# Designing a minibinder for a phage ABA sandwich domain

The target is a phage ABA sandwich domain-containing protein from Desulfovibrionaceae, possibly one domain of a longer chain. The binding site spans helices, strands and loops.

Target sequence: MPDAKIEKVEKQLQQVFGDEMPANPTKDISAALQLAECLEAKGFSFAMKDCCPKSLDDSLWRAVFSKDETKFMAEDAQSAVAICVAAVDALSSE

Starting binder, 83 residues: QKKKSKKKLTKNEVLNLVLKFLERAFRLEQDGDDYKYLLSIIRKAGGGDEKAIEKLKEILKEVGKQNPEYKEEAEEAIEVLSQ

The predicted pose of the binder on its target:
Amino acid sequence: MPDAKIEKVEKQLQQVFGDEMPANPTKDISAALQLAECLEAKGFSFAMKDCCPKSLDDSLWRAVFSKDETKFMAEDAQSAVAICVAAVDALSSE
Amino acid sequence: QKKKSKKKLTKNEVLNLVLKFLERAFRLEQDGDDYKYLLSIIRKAGGGDEKAIEKLKEILKEVGKQNPEYKEEAEEAIEVLSQ
Repeated sequence: MPDAKIEKVEKQLQQVFGDEMPANPTKDISAALQLAECLEAKGFSFAMKDCCPKSLDDSLWRAVFSKDETKFMAEDAQSAVAICVAAVDALSSE
Repeated sequence: QKKKSKKKLTKNEVLNLVLKFLERAFRLEQDGDDYKYLLSIIRKAGGGDEKAIEKLKEILKEVGKQNPEYKEEAEEAIEVLSQ
């Protein structure tokens, strides 16, 4: 249920960032990368990977935020969604 | 031109194509300085930074040079970034 996942993530991001949330972070890769930069400023390390590197038509993106030996990982066909889901998980862990 | 491509790529779609090329063309390490620098260039180009856009075009040229099988896609992406 992709729509439910996206709606939940956007609600959680709005709660954390409020007025500082970039526009359309689950849709716009530039906005999602801006969120990743914000998490890096909070002490997280960020990495991402294309799990389907041999296909231009298919994508499965893995985004990982790491801090204090703990990793928060998410996968999604859309790069921006993977980043946002991992970011919410990382931020919720405190 | 009389007829455009069958589907107009958006800038966001081009940025995602560049992300795929980073791993396929350059085989960069996920946490390497070069990979992180290129992510920042993609972020800035999406925000309209003209210098970042020119760097992406140079990256796409290199992709086509190193990987002839992707040359057409790289050239199409460059055209989108030039508009």

On the target, I29, L33, F46, M48 and W61 offer nonpolar surface, bordered by the charged E37, K49 and D50 and a loop running through P53 and L56. All structures and outcomes here are model predictions, not measurements. Each step makes several swaps in the baseline, the best design so far.

## Step 1: L17→M, E23→Q

Binder L17 rests on target L56, while binder E23 lies against target K49 and D50 and hydrogen-bonds to the D50 backbone. These swaps are predicted to weaken binding. M17 has no stable contact, and Q23 keeps the hydrogen bond but packs only on K49. Losing a negative charge beside that lysine may contribute.

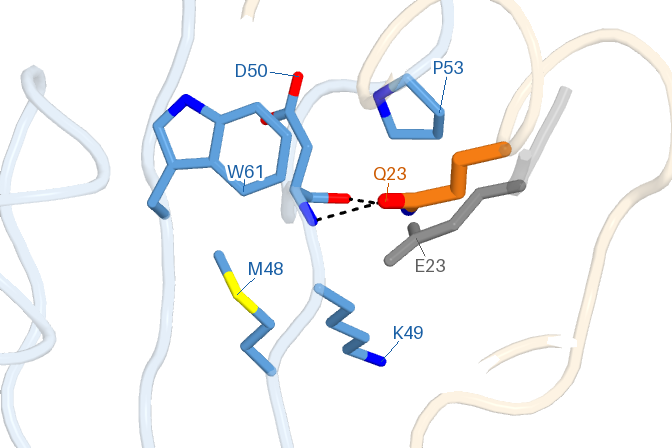
E23→Q near target K49 and D50, with the old side chain gray, the new one orange and target residues blue. Throughout, dashed lines are the polar contacts of just the one model drawn; a bond that most other predictions lack is treated as absent in the text.

## Step 2: N16→I, R24→G, R43→L

Binder N16 touches target I29 and hydrogen-bonds to S79. Binder R24 bonds to the target's P53 and S55 backbone, and binder R43 forms a salt bridge with target E37. The variant behaves in the model as a severely compromised binder, with no reliable placement. Removing both arginines plausibly costs polar anchors on opposite sides of the site.

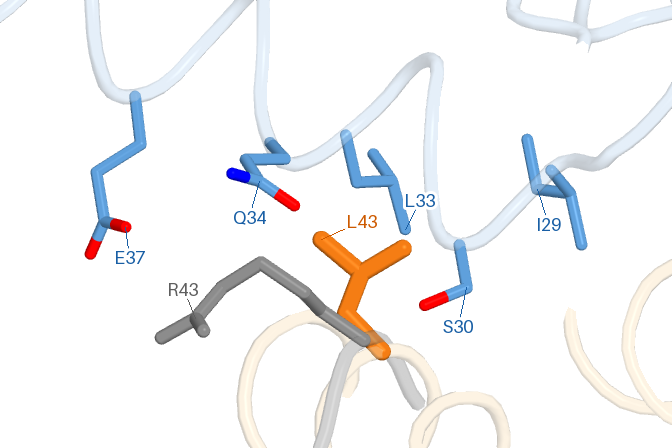
R43→L overlaid on the baseline pose, near target L33, Q34 and E37.

## Step 3: L19→R, K20→N, E23→D

Binder L19 sits on target I29, M48 and W61. Binder K20 pairs with target D50 and bonds to the loop backbone, next to binder E23 on K49 and D50. For this variant, the predicted interface binds far worse, and no trustworthy pose emerges. Arginine probably suits the nonpolar patch poorly, while asparagine lacks lysine's reach and charge.

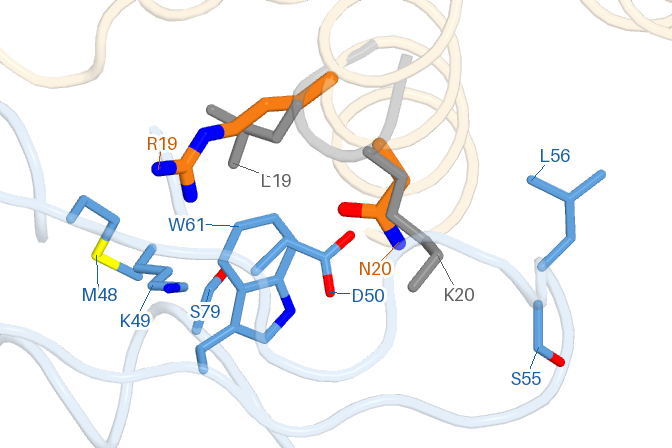
L19→R and K20→N near target M48, D50 and W61.

## Step 4: Y35→L, L39→P, E73→M

Binder Y35 hydrogen-bonds to the target M48 backbone, binder L39 covers target F46 and M48, and binder E73 touches target L56. Once these swaps are introduced, the modelled interaction weakens sharply. L35 loses contact, P39 meets target L33 instead, and M73 stays on L56. M48 thus loses two partners, and proline may distort the binder's second helix.

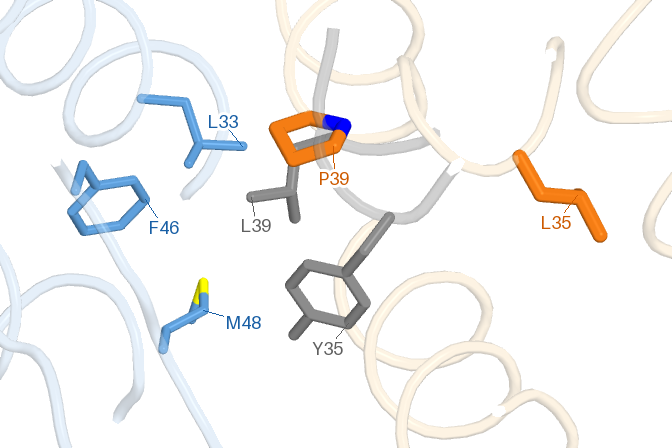
L39→P and Y35→L near target L33, F46 and M48.

## Step 5: N12→F, E73→N

Binder N12 hydrogen-bonds to the backbone of target K27 and I29, and binder E73 lies on target L56. The pair is predicted to weaken binding greatly, leaving the pose uncertain. A phenyl ring cannot make the amide's hydrogen bonds, a likely cost, although the swaps are not separated.

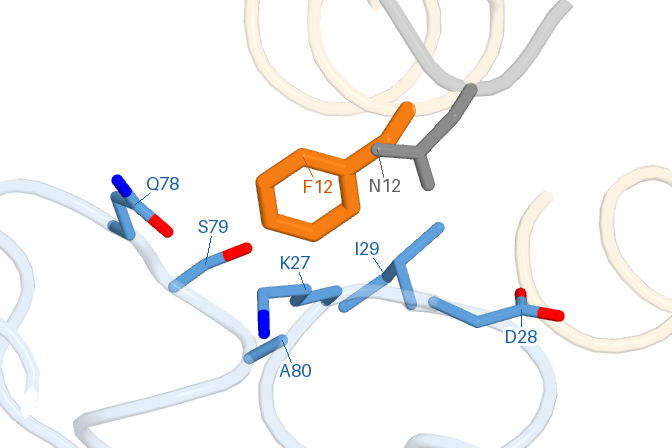
N12→F near target K27, D28 and I29.

## Step 6: Q30→F, Y70→H

Binder Q30 leans on target K49, and binder Y70 on target L56. The variant is modelled as roughly equivalent to the baseline and is not kept. H70 still meets L56, while F30 and binder E23 no longer pack on K49. That packing appears dispensable here.

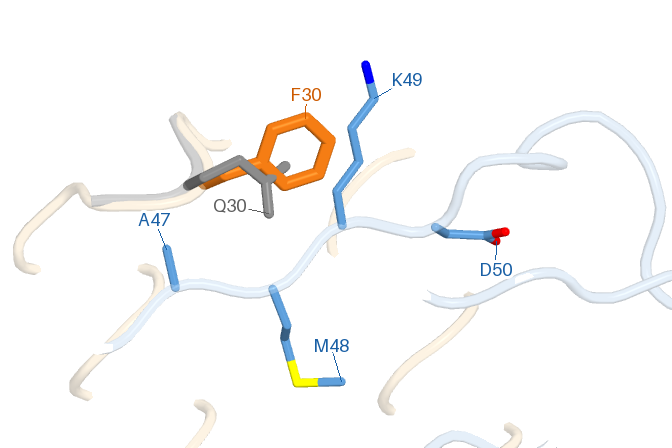
Q30→F near target A47 and K49.

## Step 7: L19→I, E23→D

Binder L19 contacts target I29, M48 and W61, and binder E23 contacts target K49 and D50. For this variant, the predicted interface binds about the same, so the baseline stands. I19 retains all three partners, whereas D23 only grazes its two. Preserving nonpolar bulk and negative charge seems sufficient, which points to L19→R or K20→N as the problem in step 3.

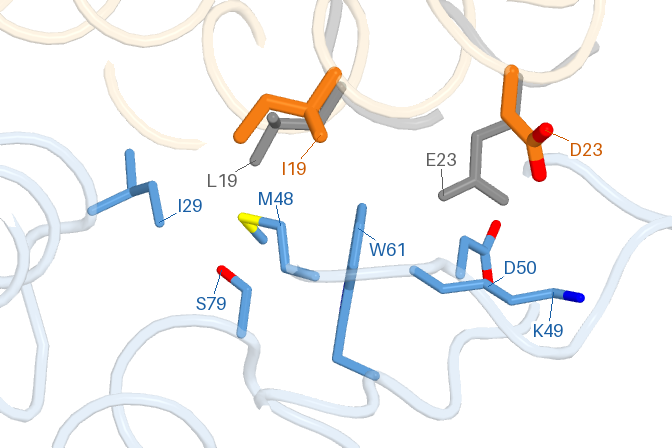
L19→I and E23→D near target I29, M48, K49, D50 and W61.

## Step 8: K2→Y, L39→F, Y70→A

Binder K2 has no regular partner, L39 covers target F46 and M48, and Y70 touches target L56. With these swaps, the computed interaction persists largely unaltered, and the baseline stays. F39 additionally reaches target L33, but A70 loses contact and binder L19 and K20 shed some packing. Gains and losses may cancel.

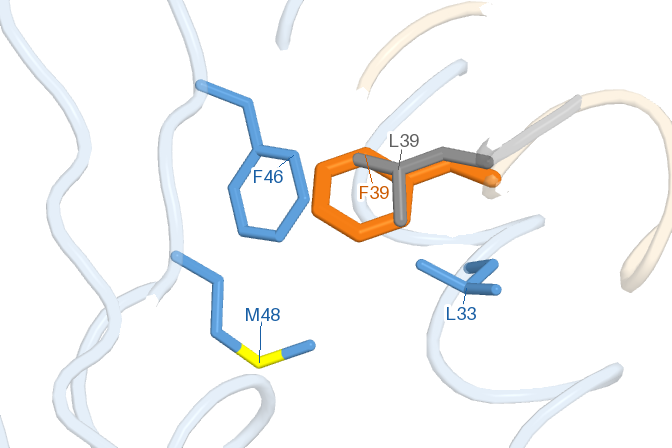
L39→F near target L33, F46 and M48.

## Step 9: K2→Y, N16→I, Q30→P

Binder K2 lacks a lasting contact, N16 meets target I29 and S79, and Q30 meets target K49. This combination is predicted to strengthen binding and becomes the baseline. I16 trades the S79 hydrogen bond for packing on target W61 as well as I29, P30 stays against K49, and Y2 remains unengaged. Better nonpolar coverage is a plausible reason, though no swap is isolated.

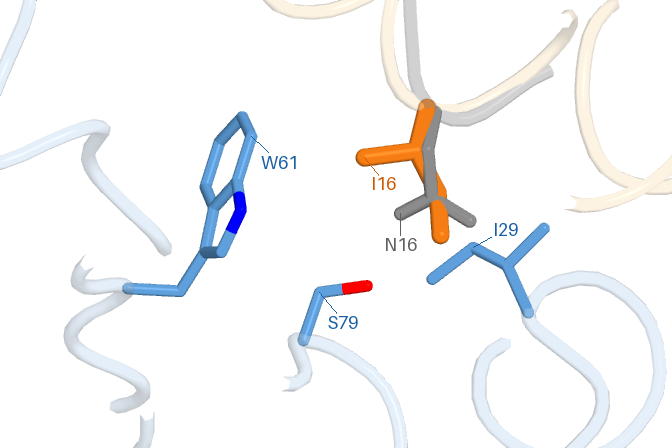
N16→I near target I29, W61 and S79.

## Step 10: K4→E, E23→Q, G32→S

Binder K4 and G32 have no stable partners, while E23 now forms a salt bridge with target K49, close to the like-charged D50. The variant behaves as a poorer binder in the model. Q23 only brushes target D50 and W61, and the other two make no lasting contact. As in step 1, neutralizing position 23 may be the cost.

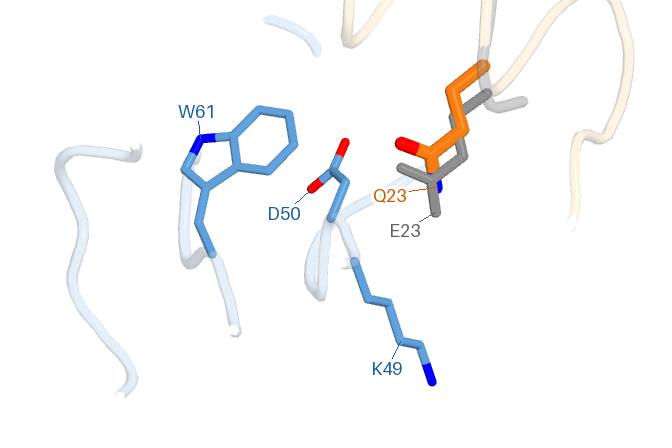
E23→Q near target K49, D50 and W61.

## Step 11: R43→L, Y70→A

Binder R43 lies along target S30, L33 and Q34 and pairs with E37. Binder Y70 no longer has a consistent partner. For this variant, the predicted interface binds far worse, with no dependable pose. Since Y70→A is tolerated in step 8, the arginine is the likelier loss: leucine cannot form its salt bridge.

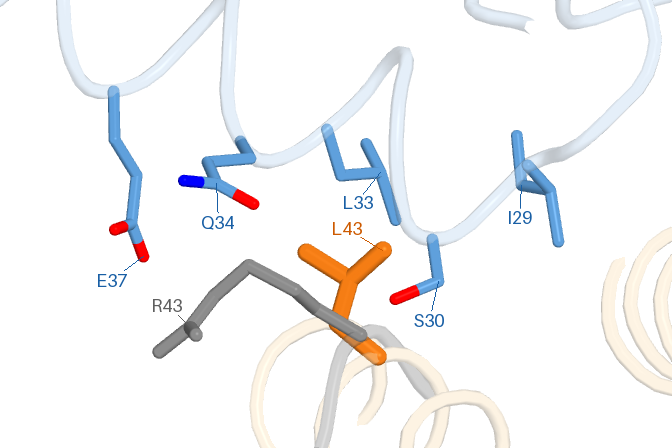
R43→L superimposed on the baseline pose, near target L33, Q34 and E37.

## Step 12: K20→N, K36→R, I42→L

Binder K20 pairs with target D50 and bonds to the C52, S55 and D58 backbone. Binder K36 skims target E40 and F46, and binder I42 rests on target I29 and L33. Once all three change, the modelled interaction weakens drastically and its geometry is unresolved. K20→N, shared with step 3, is the least conservative swap and the leading suspect.

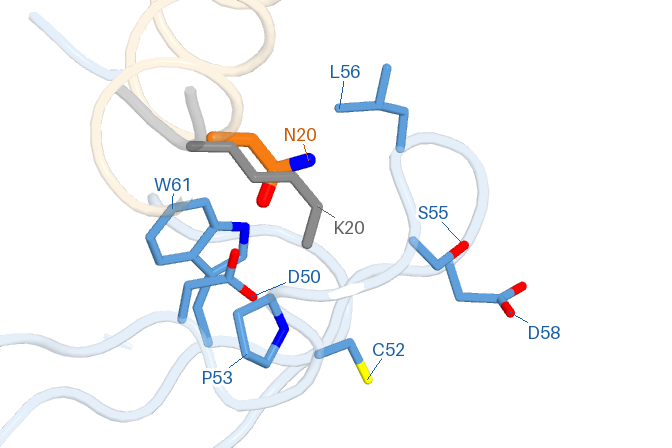
K20→N overlaid on the baseline pose, near target D50, C52, S55 and D58.

## Step 13: L19→N, F21→A, R43→K

Binder L19 covers target M48 and W61, binder F21 touches target L56, and binder R43 pairs with target E37. These swaps are predicted to weaken binding severely, and the binder finds no convincing position. Lysine preserves the charge, but two nonpolar side chains also disappear, so whether it can replace arginine remains open.

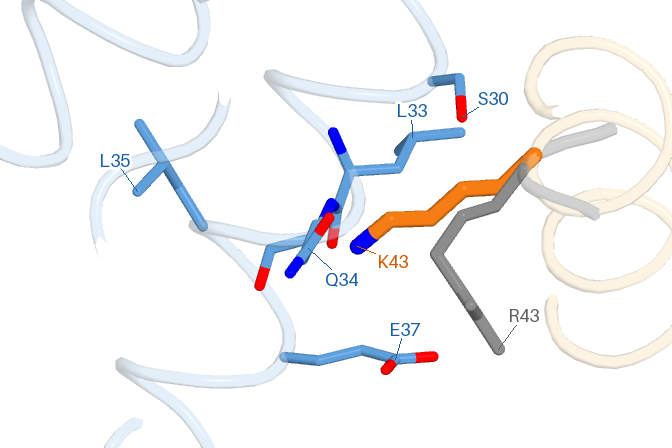
R43→K placed on the baseline pose, near target L33, Q34 and E37.

## Step 14: L15→D, E23→P, E73→V

Binder L15 touches target I29, binder E23 target K49 and D50, and binder E73 target L56. The variant is modelled as a heavily compromised binder. D15 gains a hydrogen bond to target S30 but approaches the like-charged D28, while P23 and V73 lose contact. Repulsion and a proline in the first helix probably both hurt.

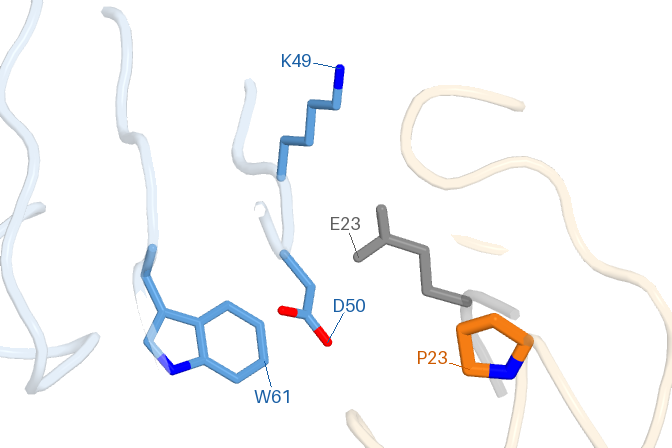
E23→P near target K49, D50 and W61.

## Step 15: L17→A, Y35→F, R43→Q

Binder L17 grazes target L56, binder Y35 lies on target M48, and binder R43 pairs with target E37. For this variant, the predicted interface binds far worse and has no credible pose. Glutamine is polar but uncharged, so the missing salt bridge is a likely cause, perhaps alongside the lost tyrosine hydroxyl.

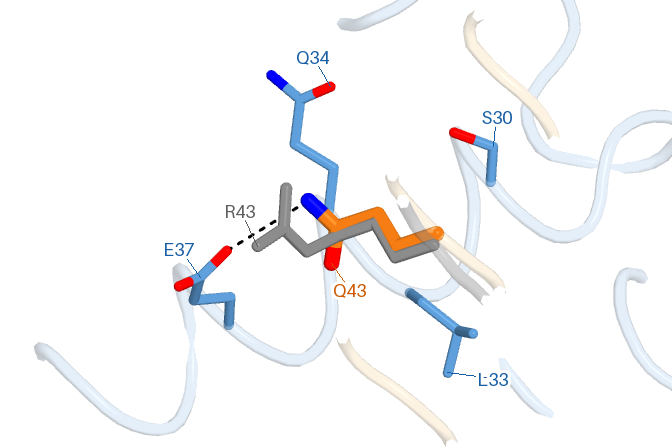
R43→Q near target L33, Q34 and E37.

## Step 16: L17→D, D31→E

Binder L17 and D31 make only glancing contact with target L56 and A47, respectively. Once these swaps are introduced, the predicted interaction strengthens, and both join the baseline. D17 has no steady partner, E31 still just skims A47, and some packing on target I29 and L56 disappears. The contacts do not explain the gain.

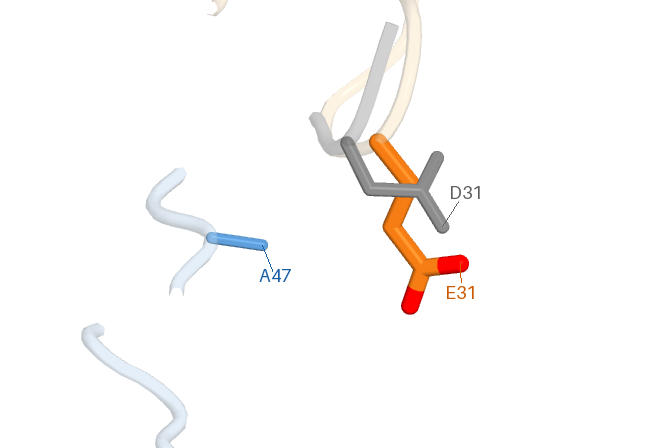
D31→E near target A47.

## Step 17: S5→R, R24→G, R43→L

Binder S5 has no regular contact, binder R24 bonds to the target P53 backbone, and binder R43 pairs with target E37. The set is predicted to weaken binding greatly, with no reliable pose. The same two arginines go as in step 2, and a new one near the N terminus apparently cannot compensate.

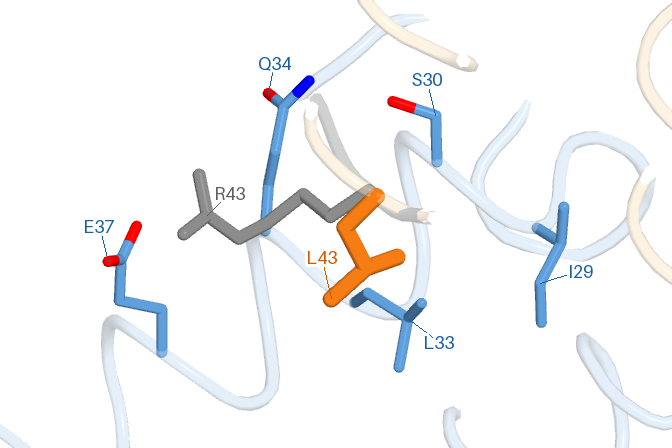
R43→L laid over the baseline pose, near target L33, Q34 and E37.

## Step 18: E23→N, S40→R, I42→V

Binder E23 meets target K49 and D50, binder S40 has no stable partner, and binder I42 covers target I29 and L33. The variant behaves in the model as a far poorer binder. N23 and V42 make only marginal contact, R40 gains nothing lasting, and binder L19 leaves target M48 and W61. Shorter side chains and the lost negative charge may loosen both helices' grip.

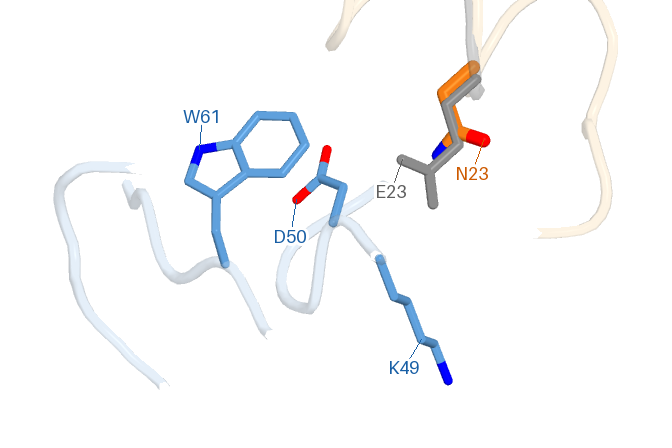
E23→N near target K49, D50 and W61.

## What this target wants from a binder

The best design comes from step 16 and carries K2→Y, N16→I, L17→D, Q30→P and D31→E. It is predicted to bind far better than the start, with a confidently modelled interface.

Final sequence: QYKKSKKKLTKNEVLIDVLKFLERAFRLEPEGDDYKYLLSIIRKAGGGDEKAIEKLKEILKEVGKQNPEYKEEAEEAIEVLSQ

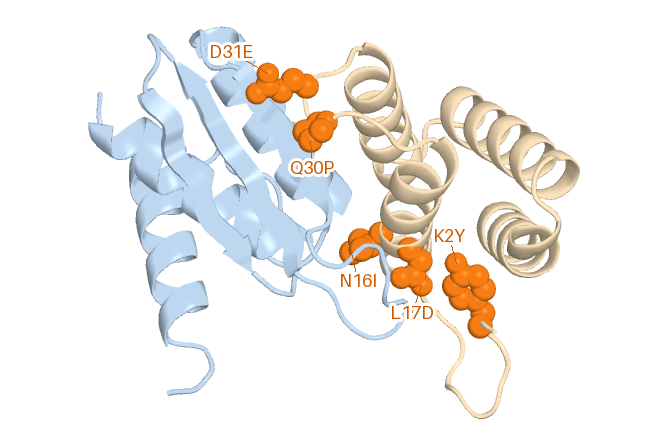
The final complex, with the target pale blue, the binder pale orange and side chains that differ from the start as orange spheres.

The predictions favor a nonpolar center. Binder I16 and I42 cover target I29, leucine or isoleucine at binder position 19 covers M48 and W61, and leucine or phenylalanine at 39 covers F46 and M48.

Around it, they favor retaining binder K20 for target D50 and the adjoining loop, R43 for target E37, and an acidic residue at 23 near target K49. Binder N12, R24 and Y35 add hydrogen bonds to the target backbone. Packing on target L56 appears optional.

The predictions disfavor replacing K20 or R43, neutralizing position 23, putting polar side chains at 19 or an acid at 15, and placing proline within either contact helix. Because the swaps come in groups, each preference remains an inference.